# Designing a minibinder for an Activator of Hsp90 ATPase homologue domain

The starting design is a 64-residue minibinder whose two helices lie against the target, an Activator of Hsp90 ATPase homologue 1/2-like C-terminal domain-containing protein. All structures and outcomes here come from computation, and none has been checked by experiment.

Target sequence: MSSSIHIVRDYPHAPAKVWRAVTDPDLIPLWTATGAGARPEGFATAVGTEFQFIAQPRPGWSGIVDCVVRESDAPRLLRYSWTDHGGGETTEVTYHLEPHTGGTRFTYDHTGFTGAGGLIMSQVLGRVRRKMLTVGLPAVLEDMDEEGGLRQRSALRPGS

Starting binder sequence: MTEKEKKELEEIKREFKKFVKKYQSALLYVMGVPPSDIPQFLKDLWDDVMKKFEEIVEEERKKQ

Folding the sequences together gives this model.
């Protein structure tokens, strides 16, 4: 039994802007857990980059996800592996961006979930990622200027 | 249901209980779910899991 997450969103923003929002380590936390999100430590888009998403540890979870960039073709494709730091199966996340009328078609895939535990985790993470892509990322994109930085008066800035 | 499907369903129930027990605090933190919404969130999650399981079972039956 294998499971996956597949989400397609059309954003009214250019591919380079959407790419910046999903690959800039200062922007990523703003849409991935409502400002308290996992910061990508050591992130770069070069193939072979080892990086971690680091969140607050909780009972039974270290708060750390280990990742390795598998494929990268800016501004259209990023693929990286996903392994909980406490161990378990390695899954894979893919962002695919393509120009689409008036903006960008963003496809999010997370694959490699196996068994009953994988099925449950795919549905849990799918709900989290759907909220990130339908609420969080659009809000970040709206507050970015054309050069890819947040506007100074953005409500999304830490401490605002 | 076949014996394989019954076994898979029991595994899903077991893993769901482990998820709820292990992740209740982390679920709140990662997802921003208010404590008052957690019971409904878990109910909706279970419904999603069961819907997906039913889809998997139906696809397997079509291959036979």
């Amino acid at each position: 039994m294998s499971s996956s997450i597949h989400i397609v969103r059309d954003y009214p923003h250019a591919p380079a802007k959407v790419w910046r929002a999903v690959t800039d380590p200062d922007l990523i936390p703003l849409w991935t857990a409502t400002g308290a999100g996992a910061r990508p430590e050591g992130f770069a888009t070069a193939v072979g980059t080892e990086f971690q998403f680091i969140a607050q540890p909780r009972p039974g979870w270290s708060g750390i996800v280990d990742c390795v960039v598998r494929e990268s073709d800016a501004p259209r494709l990023l693929r990286y592996s996903w392994t909980d730091h406490g161990g378990g199966e390695t899954t894979e996340v893919t962002y695919h961006l393509e120009p689409h009328t008036g903006g960008t078609r963003f496809t999010y895939d997370h694959t490699g979930f196996t068994g009953a535990g994988g099925l449950i985790m795919s549905q849990v993470l799918g709900r989290v990622r759907r909220k990130m892509l339908t609420v969080g990322l659009p809000a970040v994109l709206e507050d970015m200027d054309e050069e890819g930085g947040l506007r100074q008066r953005s409500a999304l800035r830490p401490g605002s | 249901m076949t014996e394989k499907e019954k076994k898979e369903l029991e595994e899903i129930k077991r893993e769901f209980k482990k998820f709820v027990k292990k992740y209740q605090s982390a679920l709140l933190y990662v997802m921003g779910v208010p404590p008052s919404d957690i019971p409904q969130f878990l109910k909706d999650l279970w419904d999603d899991v069961m819907k997906k399981f039913e889809e998997i079972v139906e696809e397997e039956r079509k291959k036979q």

Binder I12, F16, F19, M31, L45 and V49 cover a largely hydrophobic helical stretch of the target, from A116 to V128, and binder D48 forms a salt bridge with target R127. Binder K22, A26, Y29 and V30 meet the target loop around R58 and W61.

Each step alters the reference, the best design so far, and is compared with it. Changes are always in the binder, and target residues are identified as such.

## Step 1

What do I12F, D44E, L45P and V49R do to the starting design?

The variant is predicted to bind far worse, and it cannot be placed reliably on the target. In the reference, L45 touches target Q123 and V124, while V49 touches target L119, I120 and Q123. Proline probably disrupts the second helix, and arginine brings charge to a greasy surface.

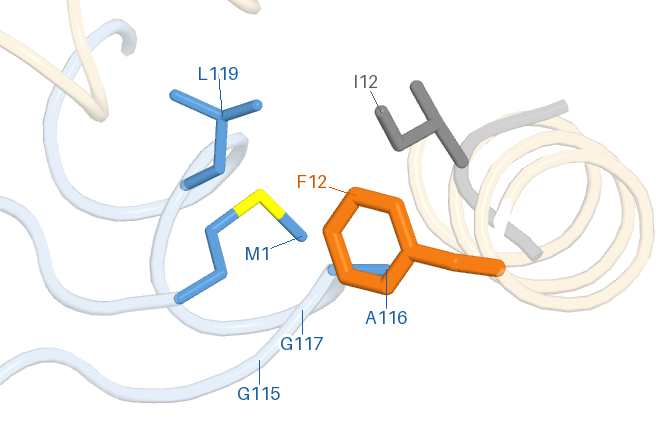
I12F overlaid on the reference pose near target A116 and L119, with the old side chain gray, the new one orange and target residues blue. The close-ups each come from a single predicted structure, whose polar contacts are dashed; the text goes by what most predictions agree on, which may be fewer bonds.

## Step 2

How does the design fare with Y23F, Y29R and L45M?

It underperforms badly in silico, with no dependable binding arrangement. Y29 rests against target R58, so an arginine there may be repelled. The other changes are chemically mild, though they could contribute.

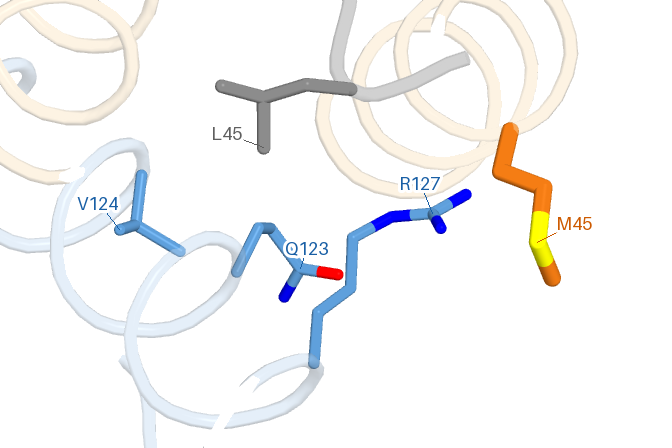
L45M overlaid on the reference pose beside target Q123, V124 and R127.

## Step 3

What follows from M31F, D47N and K52A?

This variant is predicted to bind better and becomes the reference. F31 meets target V124 and V128 as methionine did, and its rigid ring may cover them more effectively. A52 only grazes target L119, where lysine made firmer contact, and position 47 has no lasting partner before or after. The gain cannot be assigned to one change.

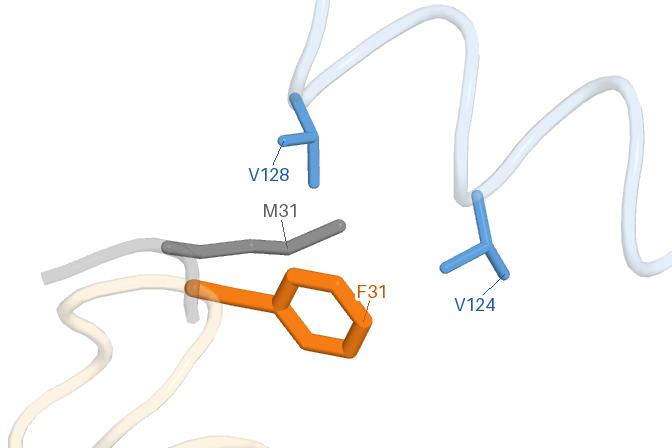
M31F beside target V124 and V128.

## Step 4

How do Y23R, L45F, D48N and V49R affect the design?

They are computed to be highly unfavorable, leaving the binder's position uncertain. Neutral N48 cannot keep the salt bridge to target R127, and R49 again puts a charge where valine met target L119 and I120. Both are plausible costs.

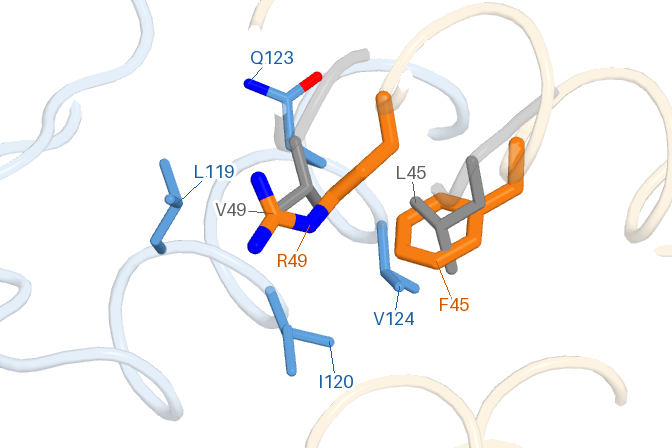
L45F and V49R with target L119, I120, Q123 and V124.

## Step 5

What happens with E11I, Y29E, D48L and I56F?

Predicted binding is much worse. E29 gains a salt bridge to target R58, and K22 gains one to target D84. However, L48 gives up the bridge to target R127, I11 only brushes target A116, and I12 leaves target L119. New charge pairs evidently do not guarantee a better interface.

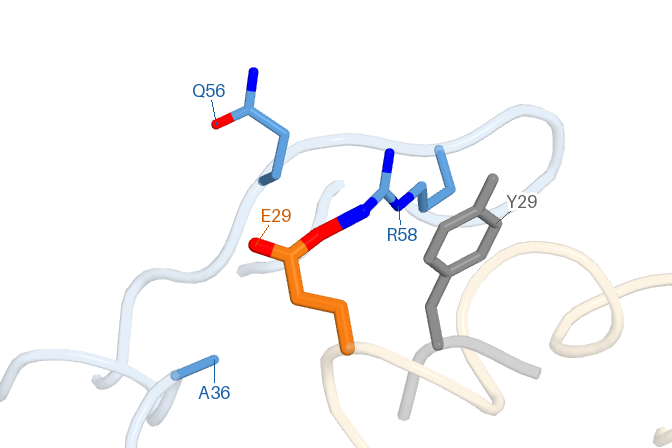
Y29E near target A36, Q56 and R58.

## Step 6

Where do I12M, E15T, L45I and V49L take the design?

It underperforms by a wide margin in silico, and no trustworthy complex emerges. The old side chains all touch the target helix between A116 and V124. Positions 12, 45 and 49 stay hydrophobic, so shape may matter here, although losing E15 could also be responsible.

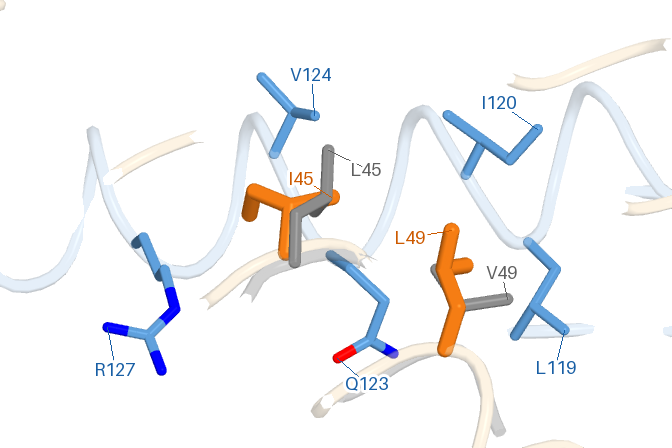
V49L and L45I with target L119, I120, Q123, V124 and R127.

## Step 7

What is the effect of E15A, F16D and F19L?

The binder is predicted to bind far worse and has no well-defined placement. F16 covers target I120, and F19 spans target I120, M121 and V124. Replacing one ring with a charge and the other with a smaller side chain probably weakens this hydrophobic center.

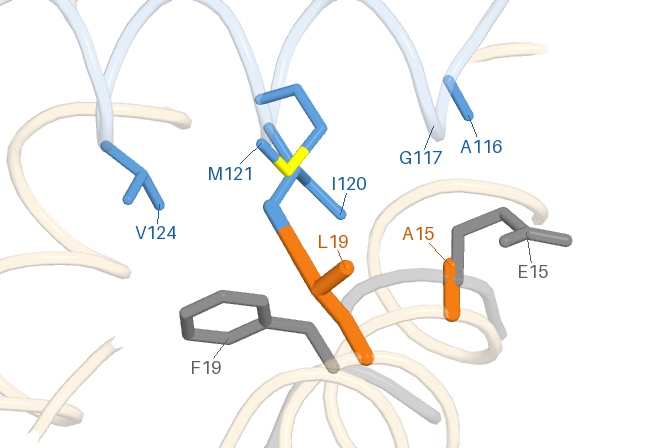
F19L and E15A with target A116, G117, I120, M121 and V124.

## Step 8

What comes of F19W, V49W and E60Q?

The set is computed to be strongly unfavorable, and the modelled complex is unreliable. F19 and V49 both touch target I120, so tryptophans at both may overcrowd it. E60 has no stable target contact to lose.

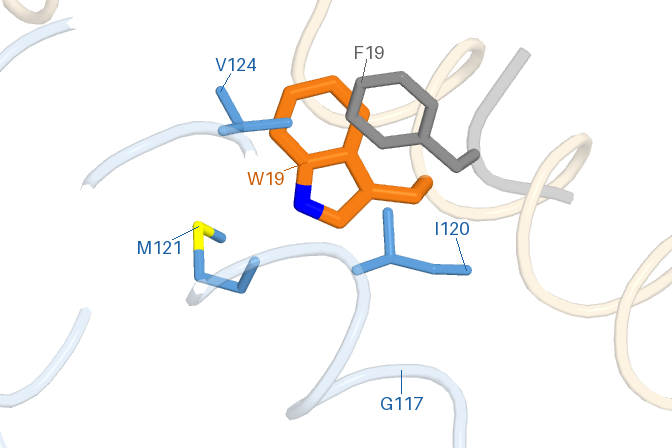
F19W among target G117, I120, M121 and V124.

## Step 9

How does the design respond to S25D, G32H, S36G and E60R?

It greatly outperforms the reference in silico and takes its place. Where serine only skimmed target P59, D25 rests against it and forms a salt bridge with target R58. H32, in the binder's loop, hydrogen-bonds to the backbone of target A33, T34 and G35, where glycine had no lasting contact.

G36 makes no stable contact, and R60 merely grazes target M1. Elsewhere, Y23 gains target G60 and A26 gains target W61. The new polar contacts are the likeliest explanation, though neither is tested alone.

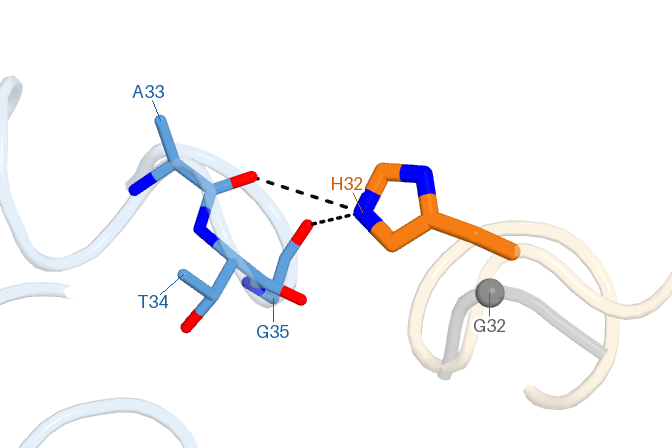
G32H beside target A33, T34 and G35.

## Step 10

What do Y23N, D25S, F31H and H32G bring?

Binding is predicted to be much worse. Restoring serine and glycine removes the salt bridge to target R58 and the loop's backbone hydrogen bonds. N23 loses target G60 and W61, and the more polar H31 keeps target V128 but not V124 or R127. Any of these losses could contribute.

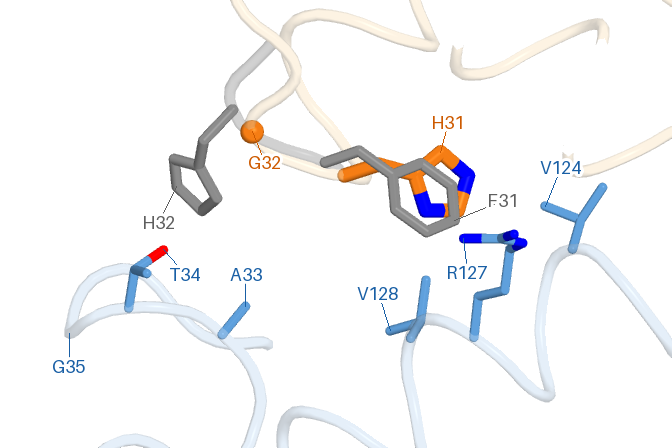
F31H and H32G with target A33, T34, G35, V124, R127 and V128.

## Step 11

How do E8W, F16E, Y29R and V30Q turn out?

Together they are computed to be very unfavorable. W8 loses target M1, E16 scarcely reaches target I120, and Q30 trades target G35 and V128 for W61. R29 sits close to the like charge of target R58. Repulsion and poorer hydrophobic cover probably add up.

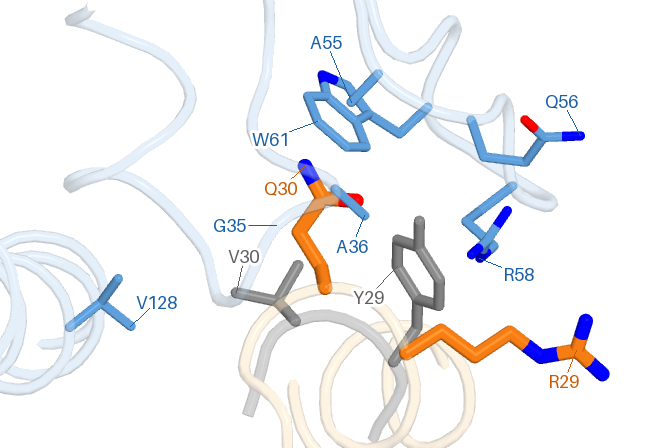
V30Q and Y29R near target G35, A36, Q56, R58, W61 and V128.

## Step 12

What results from F16R, D25A, F31A and R60I?

The variant underperforms heavily in silico, with no credible docked arrangement. It removes the rings that cover target I120, V124 and V128, along with the acid paired to target R58. That likely weakens several anchors at once.

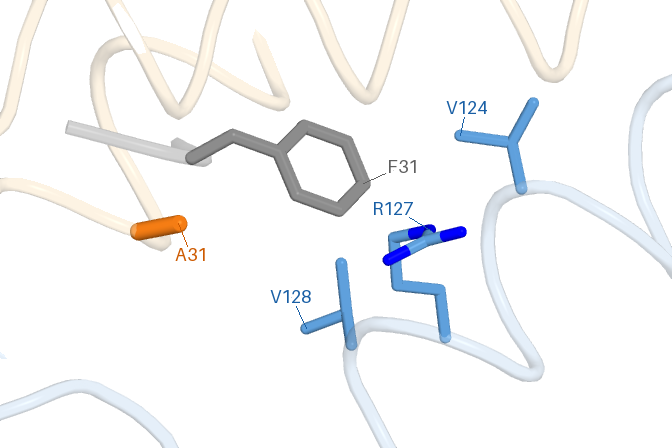
F31A beside target V124, R127 and V128.

## Step 13

What difference do K22T, D25N and R60H make?

The design is predicted to bind far worse. None of the new residues holds a target contact, so lysine's contact with target G60 and aspartate's with target R58 and P59 disappear. Asparagine is close to aspartate in size, which suggests that the charge at position 25 matters, although K22T may share the cost.

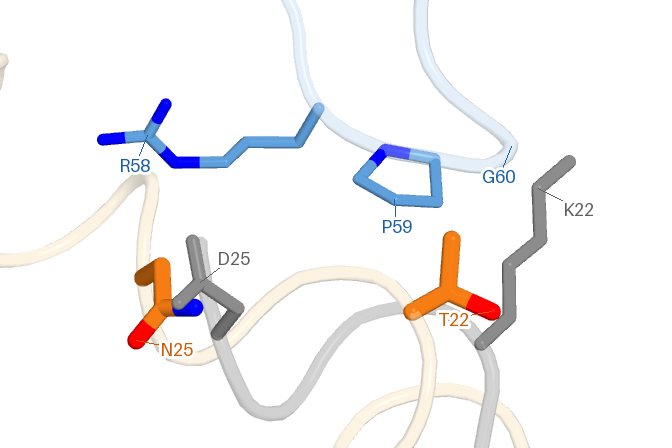
D25N and K22T near target R58, P59 and G60.

## Step 14

How does the interface take F19S, Y29R and F31L?

The computed effect is sharply unfavorable. Small, polar S19 loses target M121 and V124 and hardly reaches I120, while R29 again faces target R58. L31 keeps target V128 and gains a backbone hydrogen bond to target K131, but leaves V124 and R127. The new bond apparently cannot make up for the losses.

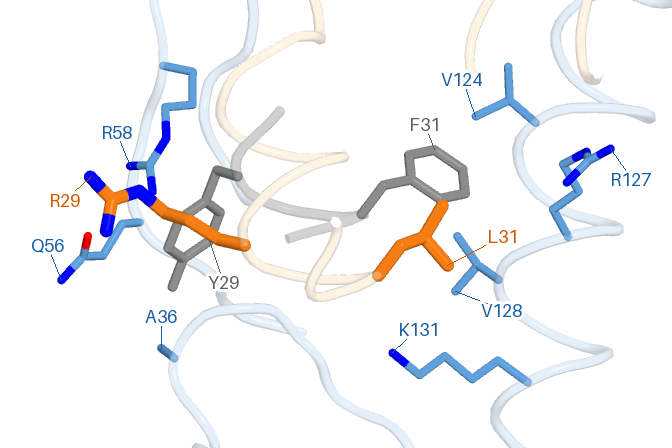
F31L and Y29R near target Q56, R58, V124, V128 and K131.

## Step 15

What happens with E8M, E15D and L27E?

The variant falls far below the reference in silico. M8 still touches target M1, and D15 swaps contact with target A116 for a hydrogen bond to the backbone of target G117. E27 meets target R58 instead of V124, where leucine sat. Losing that hydrophobic contact may be costly.

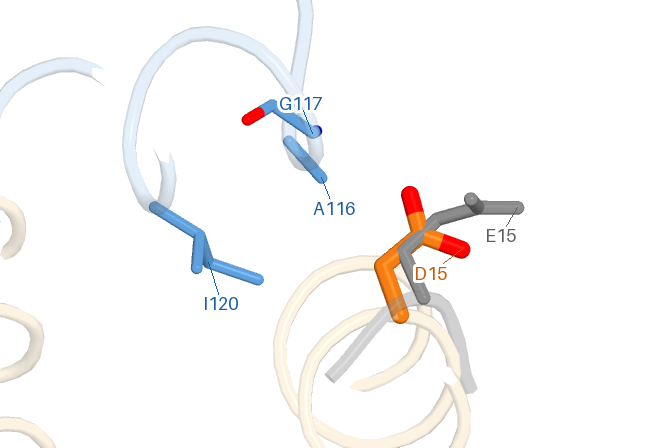
E15D near target A116, G117 and I120.

## Step 16

Where do E8L, I12W, Y29M and D44Y lead?

Predicted binding is considerably worse. L8 and W12 both lose target M1, though W12 keeps target A116 and L119. M29 only brushes target A36, where tyrosine also reached target Q56 and R58. Y44 lacks the backbone hydrogen bond that D44 made with target R127. Added hydrophobicity seems a poor substitute for these contacts.

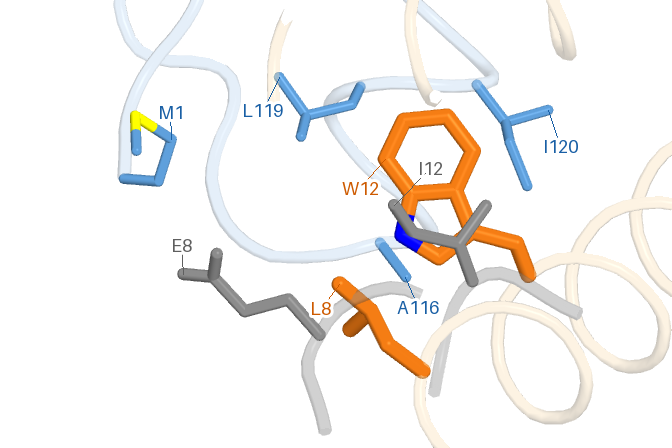
I12W and E8L with target M1, A116, L119 and I120.

## Step 17

What is the outcome of K22V, V30Y, L45F and R60K?

They are computed to be strongly unfavorable. Y30 gains target A36 and W61 but leaves V128, and F45 extends from target V124 to Q123 and R127. Meanwhile, V22 only skims target G60, and H32 loses its hydrogen bonds to target T34 and G35. The larger rings may push the binder's loop out of position.

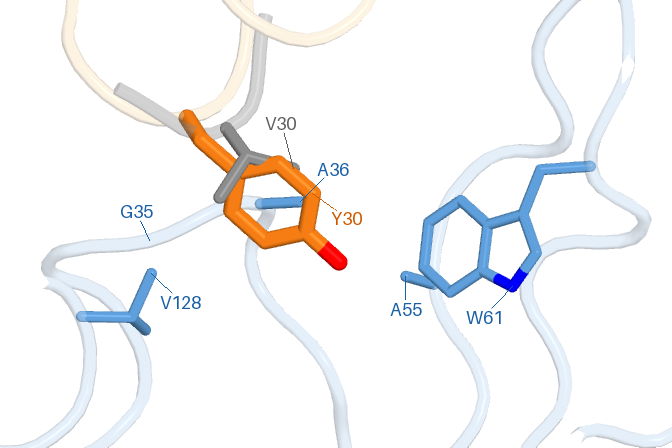
V30Y among target G35, A36, W61 and V128.

## Step 18

How do E15H, A26L, F31L and R60I fare?

This combination is predicted to bind much worse, and its position on the target is unresolved. A26 sits against target R58 and W61, where leucine may not fit. L31 also removes the ring from target V124 and V128.

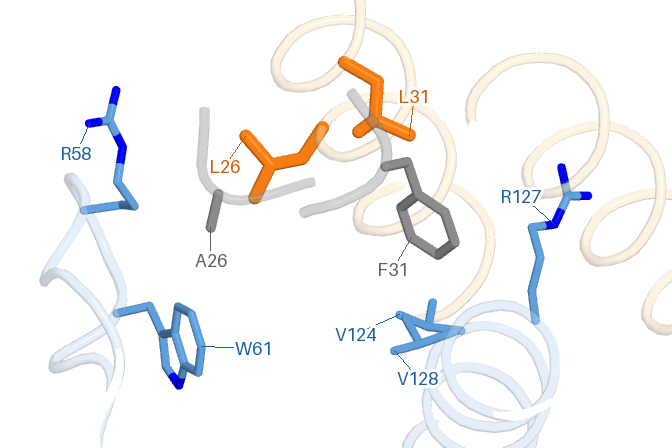
F31L and A26L overlaid on the reference pose with target R58, W61, V124, R127 and V128.

## Step 19

What do K22N, A26Y and V30L do?

The variant underperforms in silico. N22 only grazes target G60, Y26 keeps target W61 but loses R58, and L30 keeps target V128 while trading G35 for A36. Y29 gains a hydrogen bond to the backbone of target A36, but Y23 loses target W61 and L27 loses target V124. Extra bulk may shift the first helix.

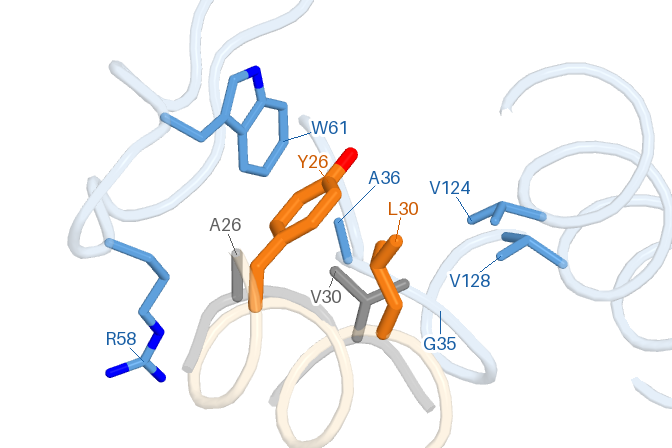
V30L and A26Y with target G35, A36, R58, W61, V124 and V128.

## The resulting design

The best design comes from step 9. It carries S25D, M31F, G32H, S36G, D47N, K52A and E60R, and it is predicted to bind far better than the starting design, with a confidently modelled interface.

Final binder sequence: MTEKEKKELEEIKREFKKFVKKYQDALLYVFHVPPGDIPQFLKDLWNDVMKAFEEIVEERRKKQ

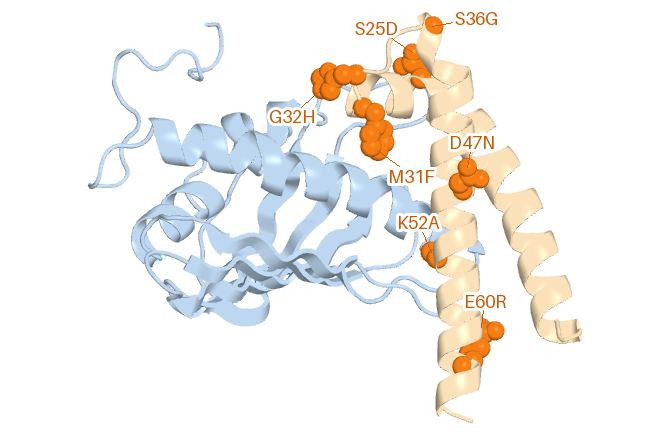
The final complex, with the target pale blue, the binder pale orange and side chains that differ from the start shown as orange spheres.

## What this target wants

Every step combines changes, so preferences at single positions are inferences. Along the target helix from A116 to V128, the predictions favor closely fitting hydrophobic side chains: phenylalanine at binder positions 16, 19 and 31, with aliphatic I12, L27, V30, L45 and V49 around them.

Around that patch, they favor aspartates at binder positions 25 and 48, paired with target R58 and R127, and histidine at 32 to hydrogen-bond with the backbone of target A33 to G35. Binder K22, Y23, a small A26 and Y29 suit the target's Q56 to W61 loop.

The predictions argue against charge at binder positions 16, 27 and 49, arginine at 29, proline in the second helix, and removal of either aspartate. Extra bulk at 19, 26, 30, 45 or 49 also appears only in variants predicted to bind worse, even when it adds contacts.